# Mutating a minibinder against a Sulfolobus hydrolase

The target is oxidized purine nucleoside triphosphate hydrolase from Sulfolobus, or possibly one domain of it.

Target sequence: MYTCITLVLNKDKILMIYKKRGLGRGLFSFPGGKVEHGENGKECAIRELKEETMLIAKEVECAGKILFKVDGEDAETMEVYIVRKFEGIPMETDEAIPIWVNIDEIPYDKMWEDDKHWVPLVIEGRKIECEFYFSNNWEKFDGGSCIFK

Starting binder: PPPRVYDEEESELLFRLLIELPDYLEAVDARSTEGAAARRARREAIMEEYLERIRERVEAHREERDRSGGGPQ

The predicted pose of the binder on its target:
Amino acid sequence: MYTCITLVLNKDKILMIYKKRGLGRGLFSFPGGKVEHGENGKECAIRELKEETMLIAKEVECAGKILFKVDGEDAETMEVYIVRKFEGIPMETDEAIPIWVNIDEIPYDKMWEDDKHWVPLVIEGRKIECEFYFSNNWEKFDGGSCIFK
Amino acid sequence: PPPRVYDEEESELLFRLLIELPDYLEAVDARSTEGAAARRARREAIMEEYLERIRERVEAHREERDRSGGGPQ
């Protein structure tokens, strides 16, 4: 399964979403979702950002990718994107509540367990290739690592 | 209808209220004697109710600011 995720940066703030529906409801996360048939990861990032926040990305940079393995099997490859230029003001949608959060106040304990291991690297401007391991059908985080440049 | 756009101050208030939601739900679960499916259904209903109260607080804050001369320019 292929997915996209987008970190929108504006000065000392990062745009997060509070999920109202679907997988990850009740967590803070970033705009993203499944890559649809006939689109690539960058197109996914642009589409999902607009669907979840109404923002229109102007410049989109690939920041790397993350392989998730569940119970020893490849389960998901997530492509990571950065957006620093965009049009519009974030708007609440049926999917999510967008929130500008100070980078030093990112609530990692209210997010997916892997985020604290890769999000700071991307914010620093690194291009990442990460591998994370879960077991018990995503219920347990077993660690992982990132290579970054 | 829920507010569509939140300014910086409203976003900060939202952030502070949303962070506390899991702790509230955990306290409710600790008092429950119901089975797992019933606890999940109760938790989901309480979450939806709490989200609505959060929106109402933010909207009330906006309305008070607008009356105090912080209206649109």

All structures and changes in binding described here are computed predictions, and none is confirmed by measurement.

Step 1. Binder Arg55, in helix 2, forms a salt bridge with target Glu92 but lies near the positive target Lys20. Would Arg55Tyr loosen the binder's grip? Result: No, the predicted grip tightens, and this becomes the best design so far. Tyr55 hydrogen-bonds to Glu92 and rests against both it and target Ile97. The neutral ring probably relieves charge repulsion while adding nonpolar contact.

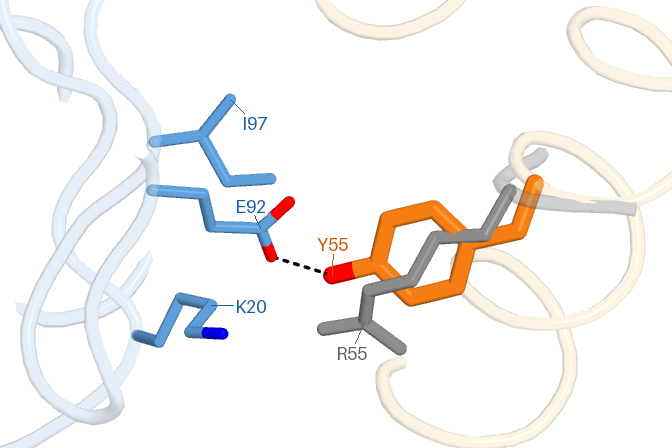
Arg55Tyr beside target Lys20, Glu92 and Ile97, with the old side chain gray, the new one orange and target residues blue. Throughout, dashed lines are the polar contacts of just the one model drawn; some don't hold up in repeat predictions, and the text doesn't count them.

Step 2. Binder Asp66, late in helix 2, has no lasting contact with the target. Is Asp66Arg beneficial, detrimental or neutral? Result: Neutral in the prediction, so it is not kept. Arg66 also finds no partner, which likely explains why reversing the charge matters so little.

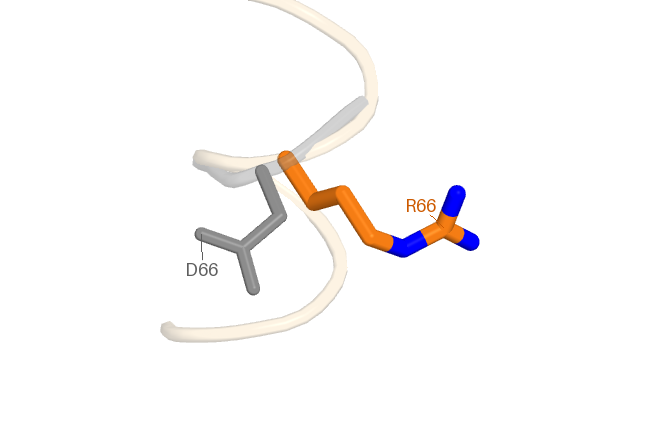
Asp66Arg, with no target residue near enough to draw.

Step 3. Binder Phe15, in helix 1, sits against target Phe28, Ile99, Val101 and Pro107, while Arg57 in helix 2 makes no steady contact. Should we worry about Phe15Leu/Arg57Glu? Result: Yes, binding is predicted to worsen. Leu15 reaches only Phe28 and Val101, Glu57 stays unengaged, and binder Arg16 loses its salt bridge to target Glu105. Leucine may be too small for this hydrophobic patch, though the mutations are not tested separately.

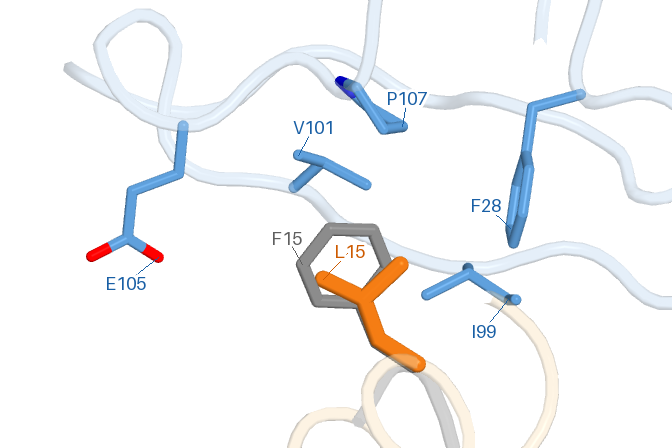
Phe15Leu with target Phe28, Ile99, Val101 and Pro107.

Step 4. Binder Asp7, in the opening loop, has no steady partner, and Ile19 in helix 1 touches target Pro107 and Lys110. Does Asp7Ser/Ile19Arg improve or spoil binding? Result: It seems to do neither in the model, and is set aside. Ser7 remains free, while Arg19 lies along target Phe28 and Pro107. The bridge from binder Arg16 to target Glu105 disappears, but arginine's long carbon stem may partly stand in for isoleucine.

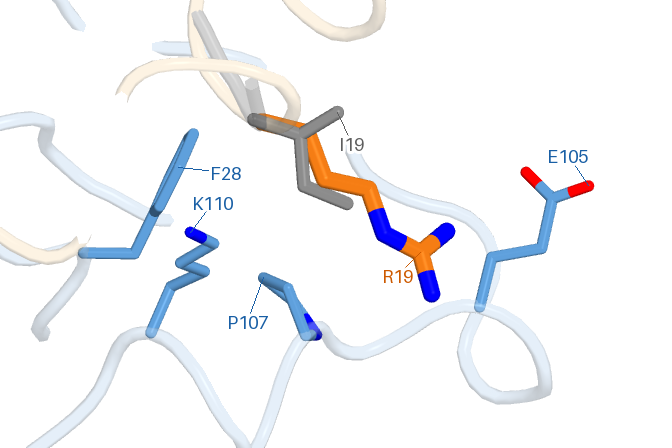
Ile19Arg with target Phe28, Pro107 and Lys110.

Step 5. Binder Arg4, in the opening loop, holds target Glu92 through a salt bridge and a backbone hydrogen bond. Binder Tyr55 also hydrogen-bonds to Glu92. Is the effect of Arg4Tyr/Tyr55Phe on affinity positive, negative or null? Result: Strongly negative, as computed. The binder has no reliable placement, so new contacts cannot be read. Removing both the charge and the hydroxyl that pair with Glu92 is a plausible cause, but the blame cannot be divided.

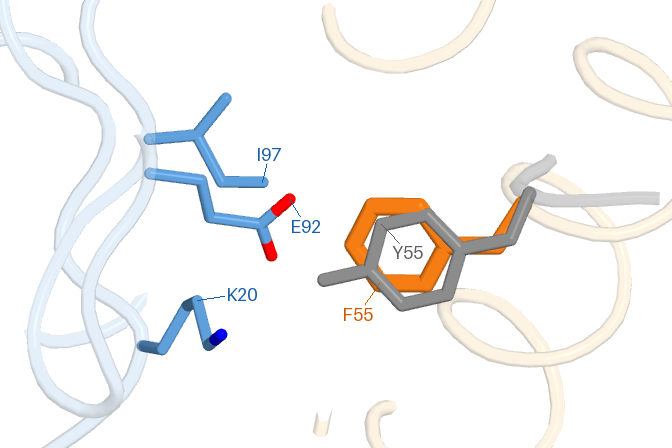
Tyr55Phe with target Lys20, Glu92 and Ile97.

Step 6. Binder Val5, in the opening loop, touches target Met91. In helix 2, Glu44 and Met47 lean on target Arg25, with Glu44 forming a salt bridge. Would Val5Ser/Glu44Phe/Met47Gln help or hurt? Result: The set is predicted to help, and all three carry forward. Ser5 still meets Met91, and Phe44 only grazes target Lys20. Gln47 hydrogen-bonds to target Tyr18 and the Lys20 backbone, while binder Leu18 gains target Ile97 and Ile99. Glutamine's amide offers bonding that methionine lacks, a likely contribution that this step does not isolate.

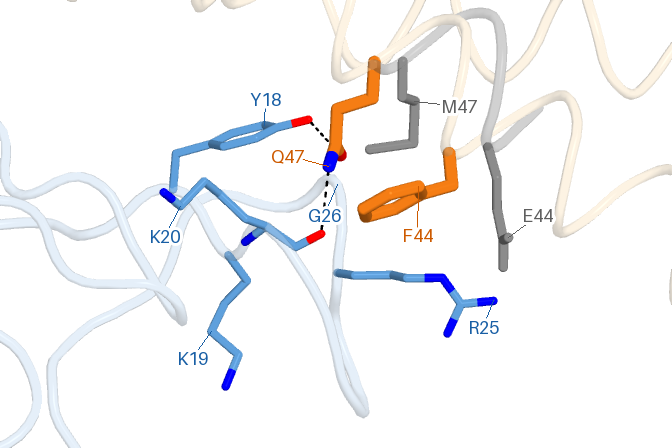
Met47Gln and Glu44Phe with target Tyr18, Lys20 and Arg25.

Step 7. Binder Ile19 still lies against target Pro107 and Lys110. Would Ile19Arg alone cost the updated binder some grip? Result: Yes, the modelled grip loosens. Arg19 meets target Phe28 and Lys110, and binder Leu21 and Pro22 lose target Tyr18. A positive charge beside Lys110 may be unwelcome, but the neutral outcome in step 4 suggests that the cost depends on the surrounding sequence.

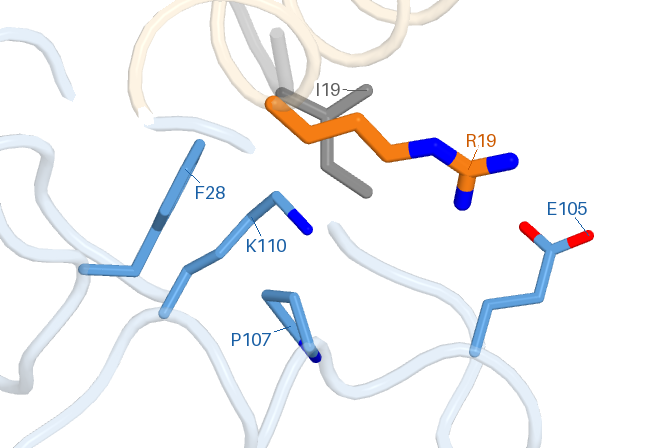
Ile19Arg with target Phe28, Pro107 and Lys110.

Step 8. Binder Glu12, in helix 1, sits near the similarly charged target Glu105. Which label fits Glu12Gln: beneficial, detrimental or neutral? Result: Neutral by prediction, and the best design so far stands. Gln12 removes the like-charge pairing and hydrogen-bonds to the backbone of target Trp100. The contacts do not explain why this brings no gain.

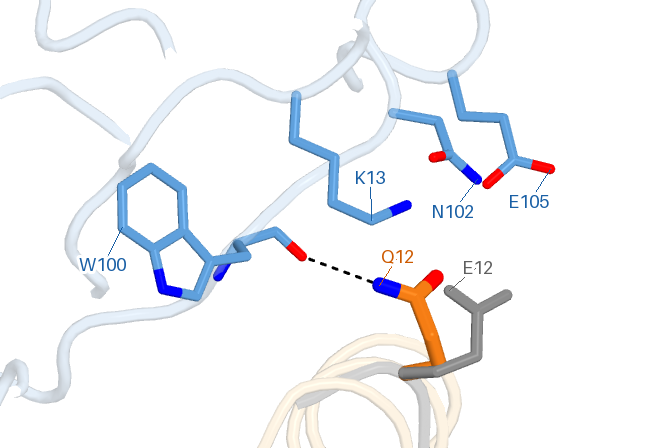
Glu12Gln with target Trp100 and Glu105.

Step 9. Binder Leu14, in helix 1, just brushes target Ile97, Pro98 and Ile99. Is Leu14Tyr cause for concern? Result: Yes, predicted binding falls sharply. Tyr14 presses against Ile97 and Ile99, so closer contact is not always better. The ring may be too bulky for the space beside this target strand.

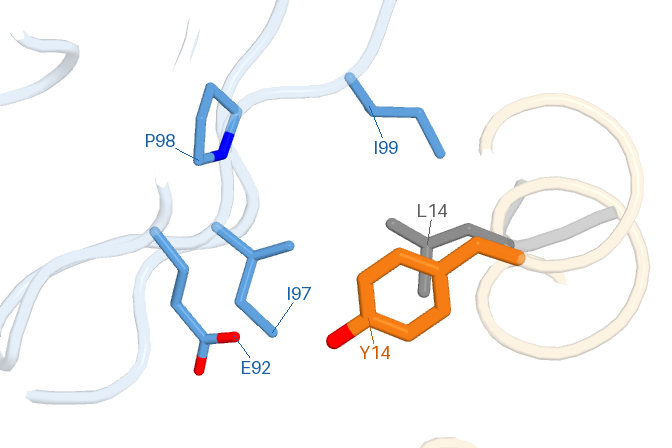
Leu14Tyr with target Ile97, Pro98 and Ile99.

Step 10. Binder Ser5 touches target Met91, Arg16 in helix 1 skims target Glu105, and Gln47 bonds to target Tyr18 and Lys20. Does Ser5Val/Arg16Phe/Gln47Val tend to improve or spoil binding? Result: It is predicted to spoil it badly, leaving no dependable model of the complex. Valine at position 5 was accommodated earlier, so suspicion falls more on the lost Gln47 amide or the new Phe16 ring.

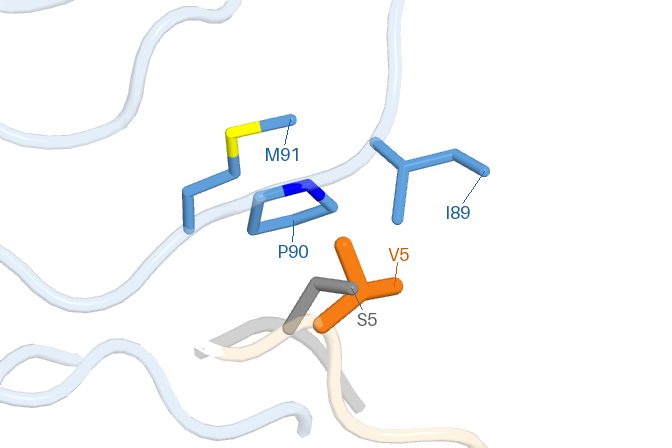
Ser5Val with target Ile89, Pro90 and Met91.

Step 11. Binder Phe15 covers the patch around target Phe28, and Leu51 in helix 2 contacts target Lys20 and Ile97. Is the effect of Phe15Leu/Leu51Met positive, negative or null? Result: Negative for computed affinity. Leu15 again misses target Ile99 and Pro107, and Met51 only skims target Tyr18 and Ile97. The repeat of step 3 suggests that position 15 needs the larger ring, though Met51 may share the cost.

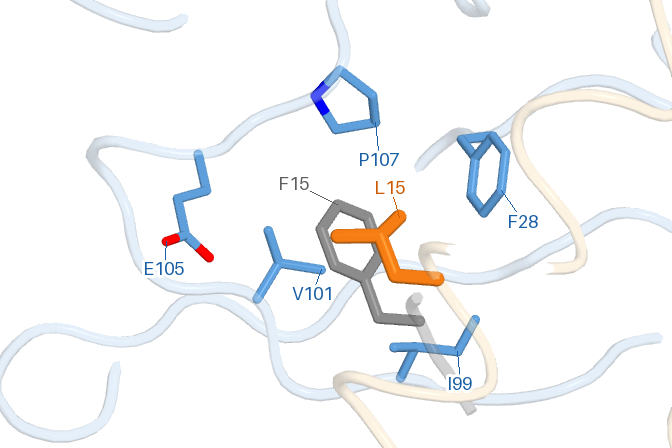
Phe15Leu with target Phe28, Ile99, Val101 and Pro107.

Step 12. In helix 1, binder Glu12 is near target Glu105, Leu14 brushes the target's Ile97 strand, and Leu21 touches target Tyr18. Would Glu12Met/Leu14Phe/Leu21Met help or hurt? Result: It is expected to hurt a great deal. Both methionines make only glancing contact, and Phe14 meets target Ile97 while binder Leu18 loses Ile97 and Ile99. As in step 9, a ring at position 14 may crowd the interface, although the methionines could also contribute.

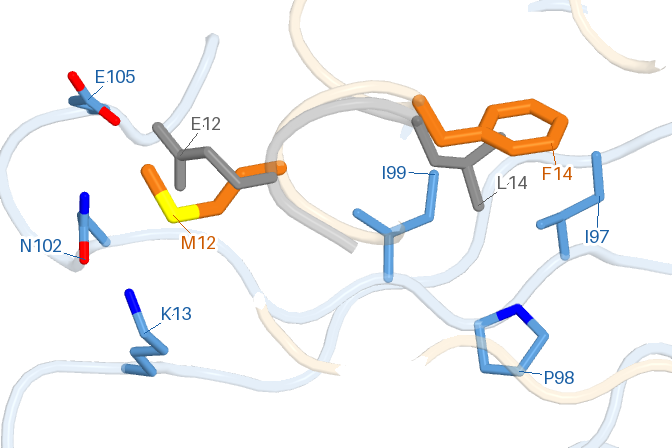
Leu14Phe and Glu12Met with target Lys13, Ile97, Ile99 and Glu105.

Step 13. Binder Ser5 rests on target Met91, and Phe44 grazes target Lys20. Would the Ser5Asp/Phe44His variant lose grip? Result: Yes, its predicted grip is far weaker. His44 lies against target Arg25, but Asp5 hardly reaches target Ile89, Pro90 and Met91, and binder Pro3 loses Met91. A carboxylate may suit this nonpolar stretch poorly, though His44 cannot be ruled out.

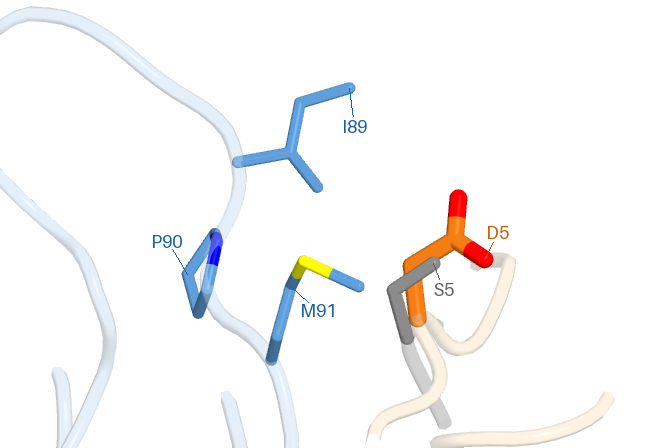
Ser5Asp with target Ile89, Pro90 and Met91.

Step 14. Binder Arg4 holds target Glu92, Arg16 skims target Glu105, and Leu18 in helix 1 nestles among target Tyr18, Phe28, Ile97 and Ile99. Is Arg4Ile/Arg16Tyr/Leu18Phe beneficial, detrimental or neutral? Result: Highly detrimental in the prediction, with no trustworthy bound arrangement. Losing the Arg4 salt bridge, overfilling the Leu18 site and placing a ring at position 16 are all possible causes.

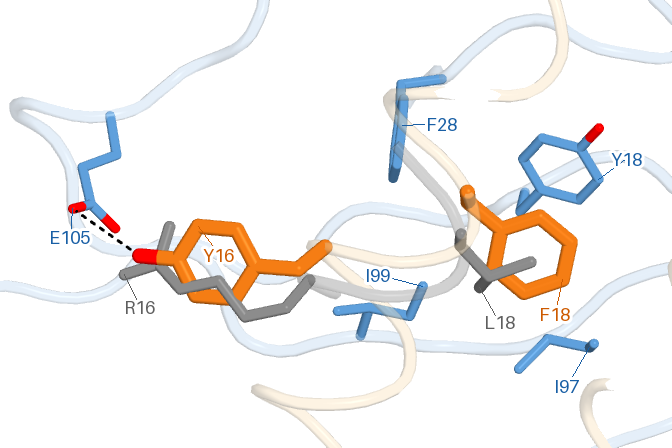
Leu18Phe and Arg16Tyr with target Tyr18, Phe28, Ile97, Ile99 and Glu105.

Step 15. Binder Ser11, in helix 1, hydrogen-bonds to the backbone of target Trp100. Should we fear that Ser11Lys wrecks binding? Result: Yes, binding is predicted to be much worse, and the binder's position becomes uncertain. Serine fits close against the target strand, where a long, charged lysine probably lacks room.

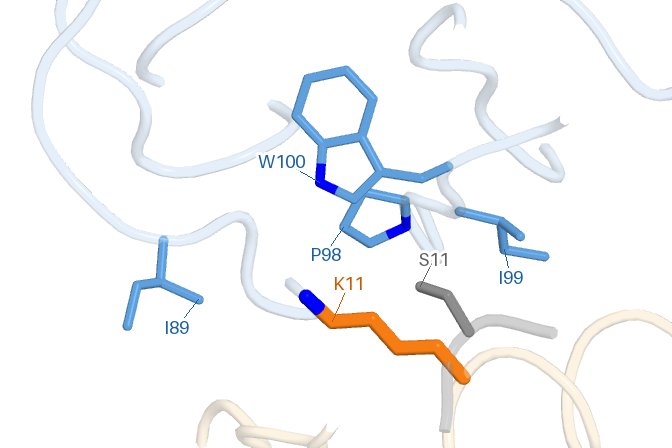
Ser11Lys with target Pro98, Ile99 and Trp100.

Step 16. Binder Pro22, in helix 1, touches target Tyr18, Phe28 and Lys110, while Glu48 in helix 2 now has no steady partner. Does Pro22Ser/Glu48Asp improve or spoil binding? Result: It improves predicted binding, and both mutations are kept. Ser22 retains only Lys110, but Asp48 forms a salt bridge with target Arg25. Binder Glu26 also pairs with Lys110, and Phe44 gains a backbone hydrogen bond with Arg25. Removing proline may let the helix settle differently, though neither mutation can be credited alone.

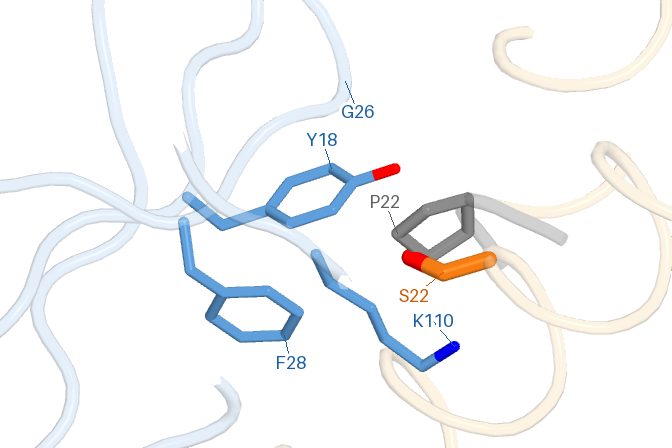
Pro22Ser with target Tyr18, Phe28 and Lys110.

The best design overall carries Val5Ser/Pro22Ser/Glu44Phe/Met47Gln/Glu48Asp/Arg55Tyr. It is predicted to bind far better than the starting binder, and its interface is modelled with confidence.

Final binder: PPPRSYDEEESELLFRLLIELSDYLEAVDARSTEGAAARRARRFAIQDEYLERIYERVEAHREERDRSGGGPQ

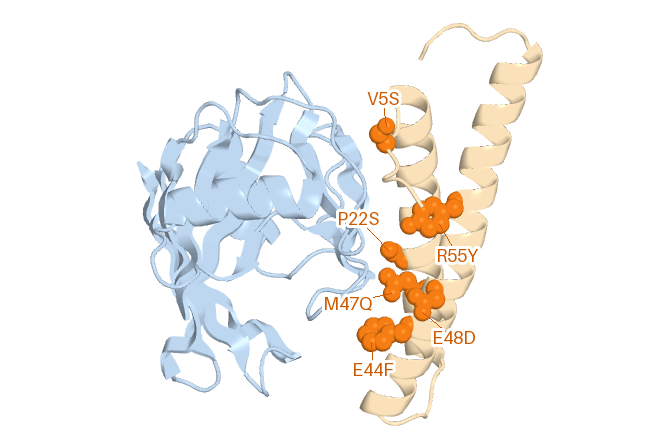
The final complex, with the target pale blue, the binder pale orange and the changed side chains as orange spheres.

The predictions favor a closely fitted hydrophobic center. Binder Phe15 supplies a broad ring for target Phe28, Ile99, Val101 and Pro107, with the aliphatic Leu14, Leu18 and Ile19 around it and Leu51 nearby on helix 2.

At the edges, they favor matched polar groups. Binder Arg4, Tyr6 and Tyr55 engage target Glu92, and the amide of binder Gln47 bonds to target Tyr18 and Arg25. The binder's acidic residues meet positive ones on the target: Glu8 with Lys13, Asp23 and Glu26 with Lys110, and Asp48 with Arg25.

The clearest things to avoid, judging by single mutations, are lysine in place of the small Ser11, tyrosine at binder position 14 and, in some backgrounds, arginine at 19. Combined mutations also caution against shrinking Phe15, placing an acid at 5, or removing the polar groups at 4, 47 and 55.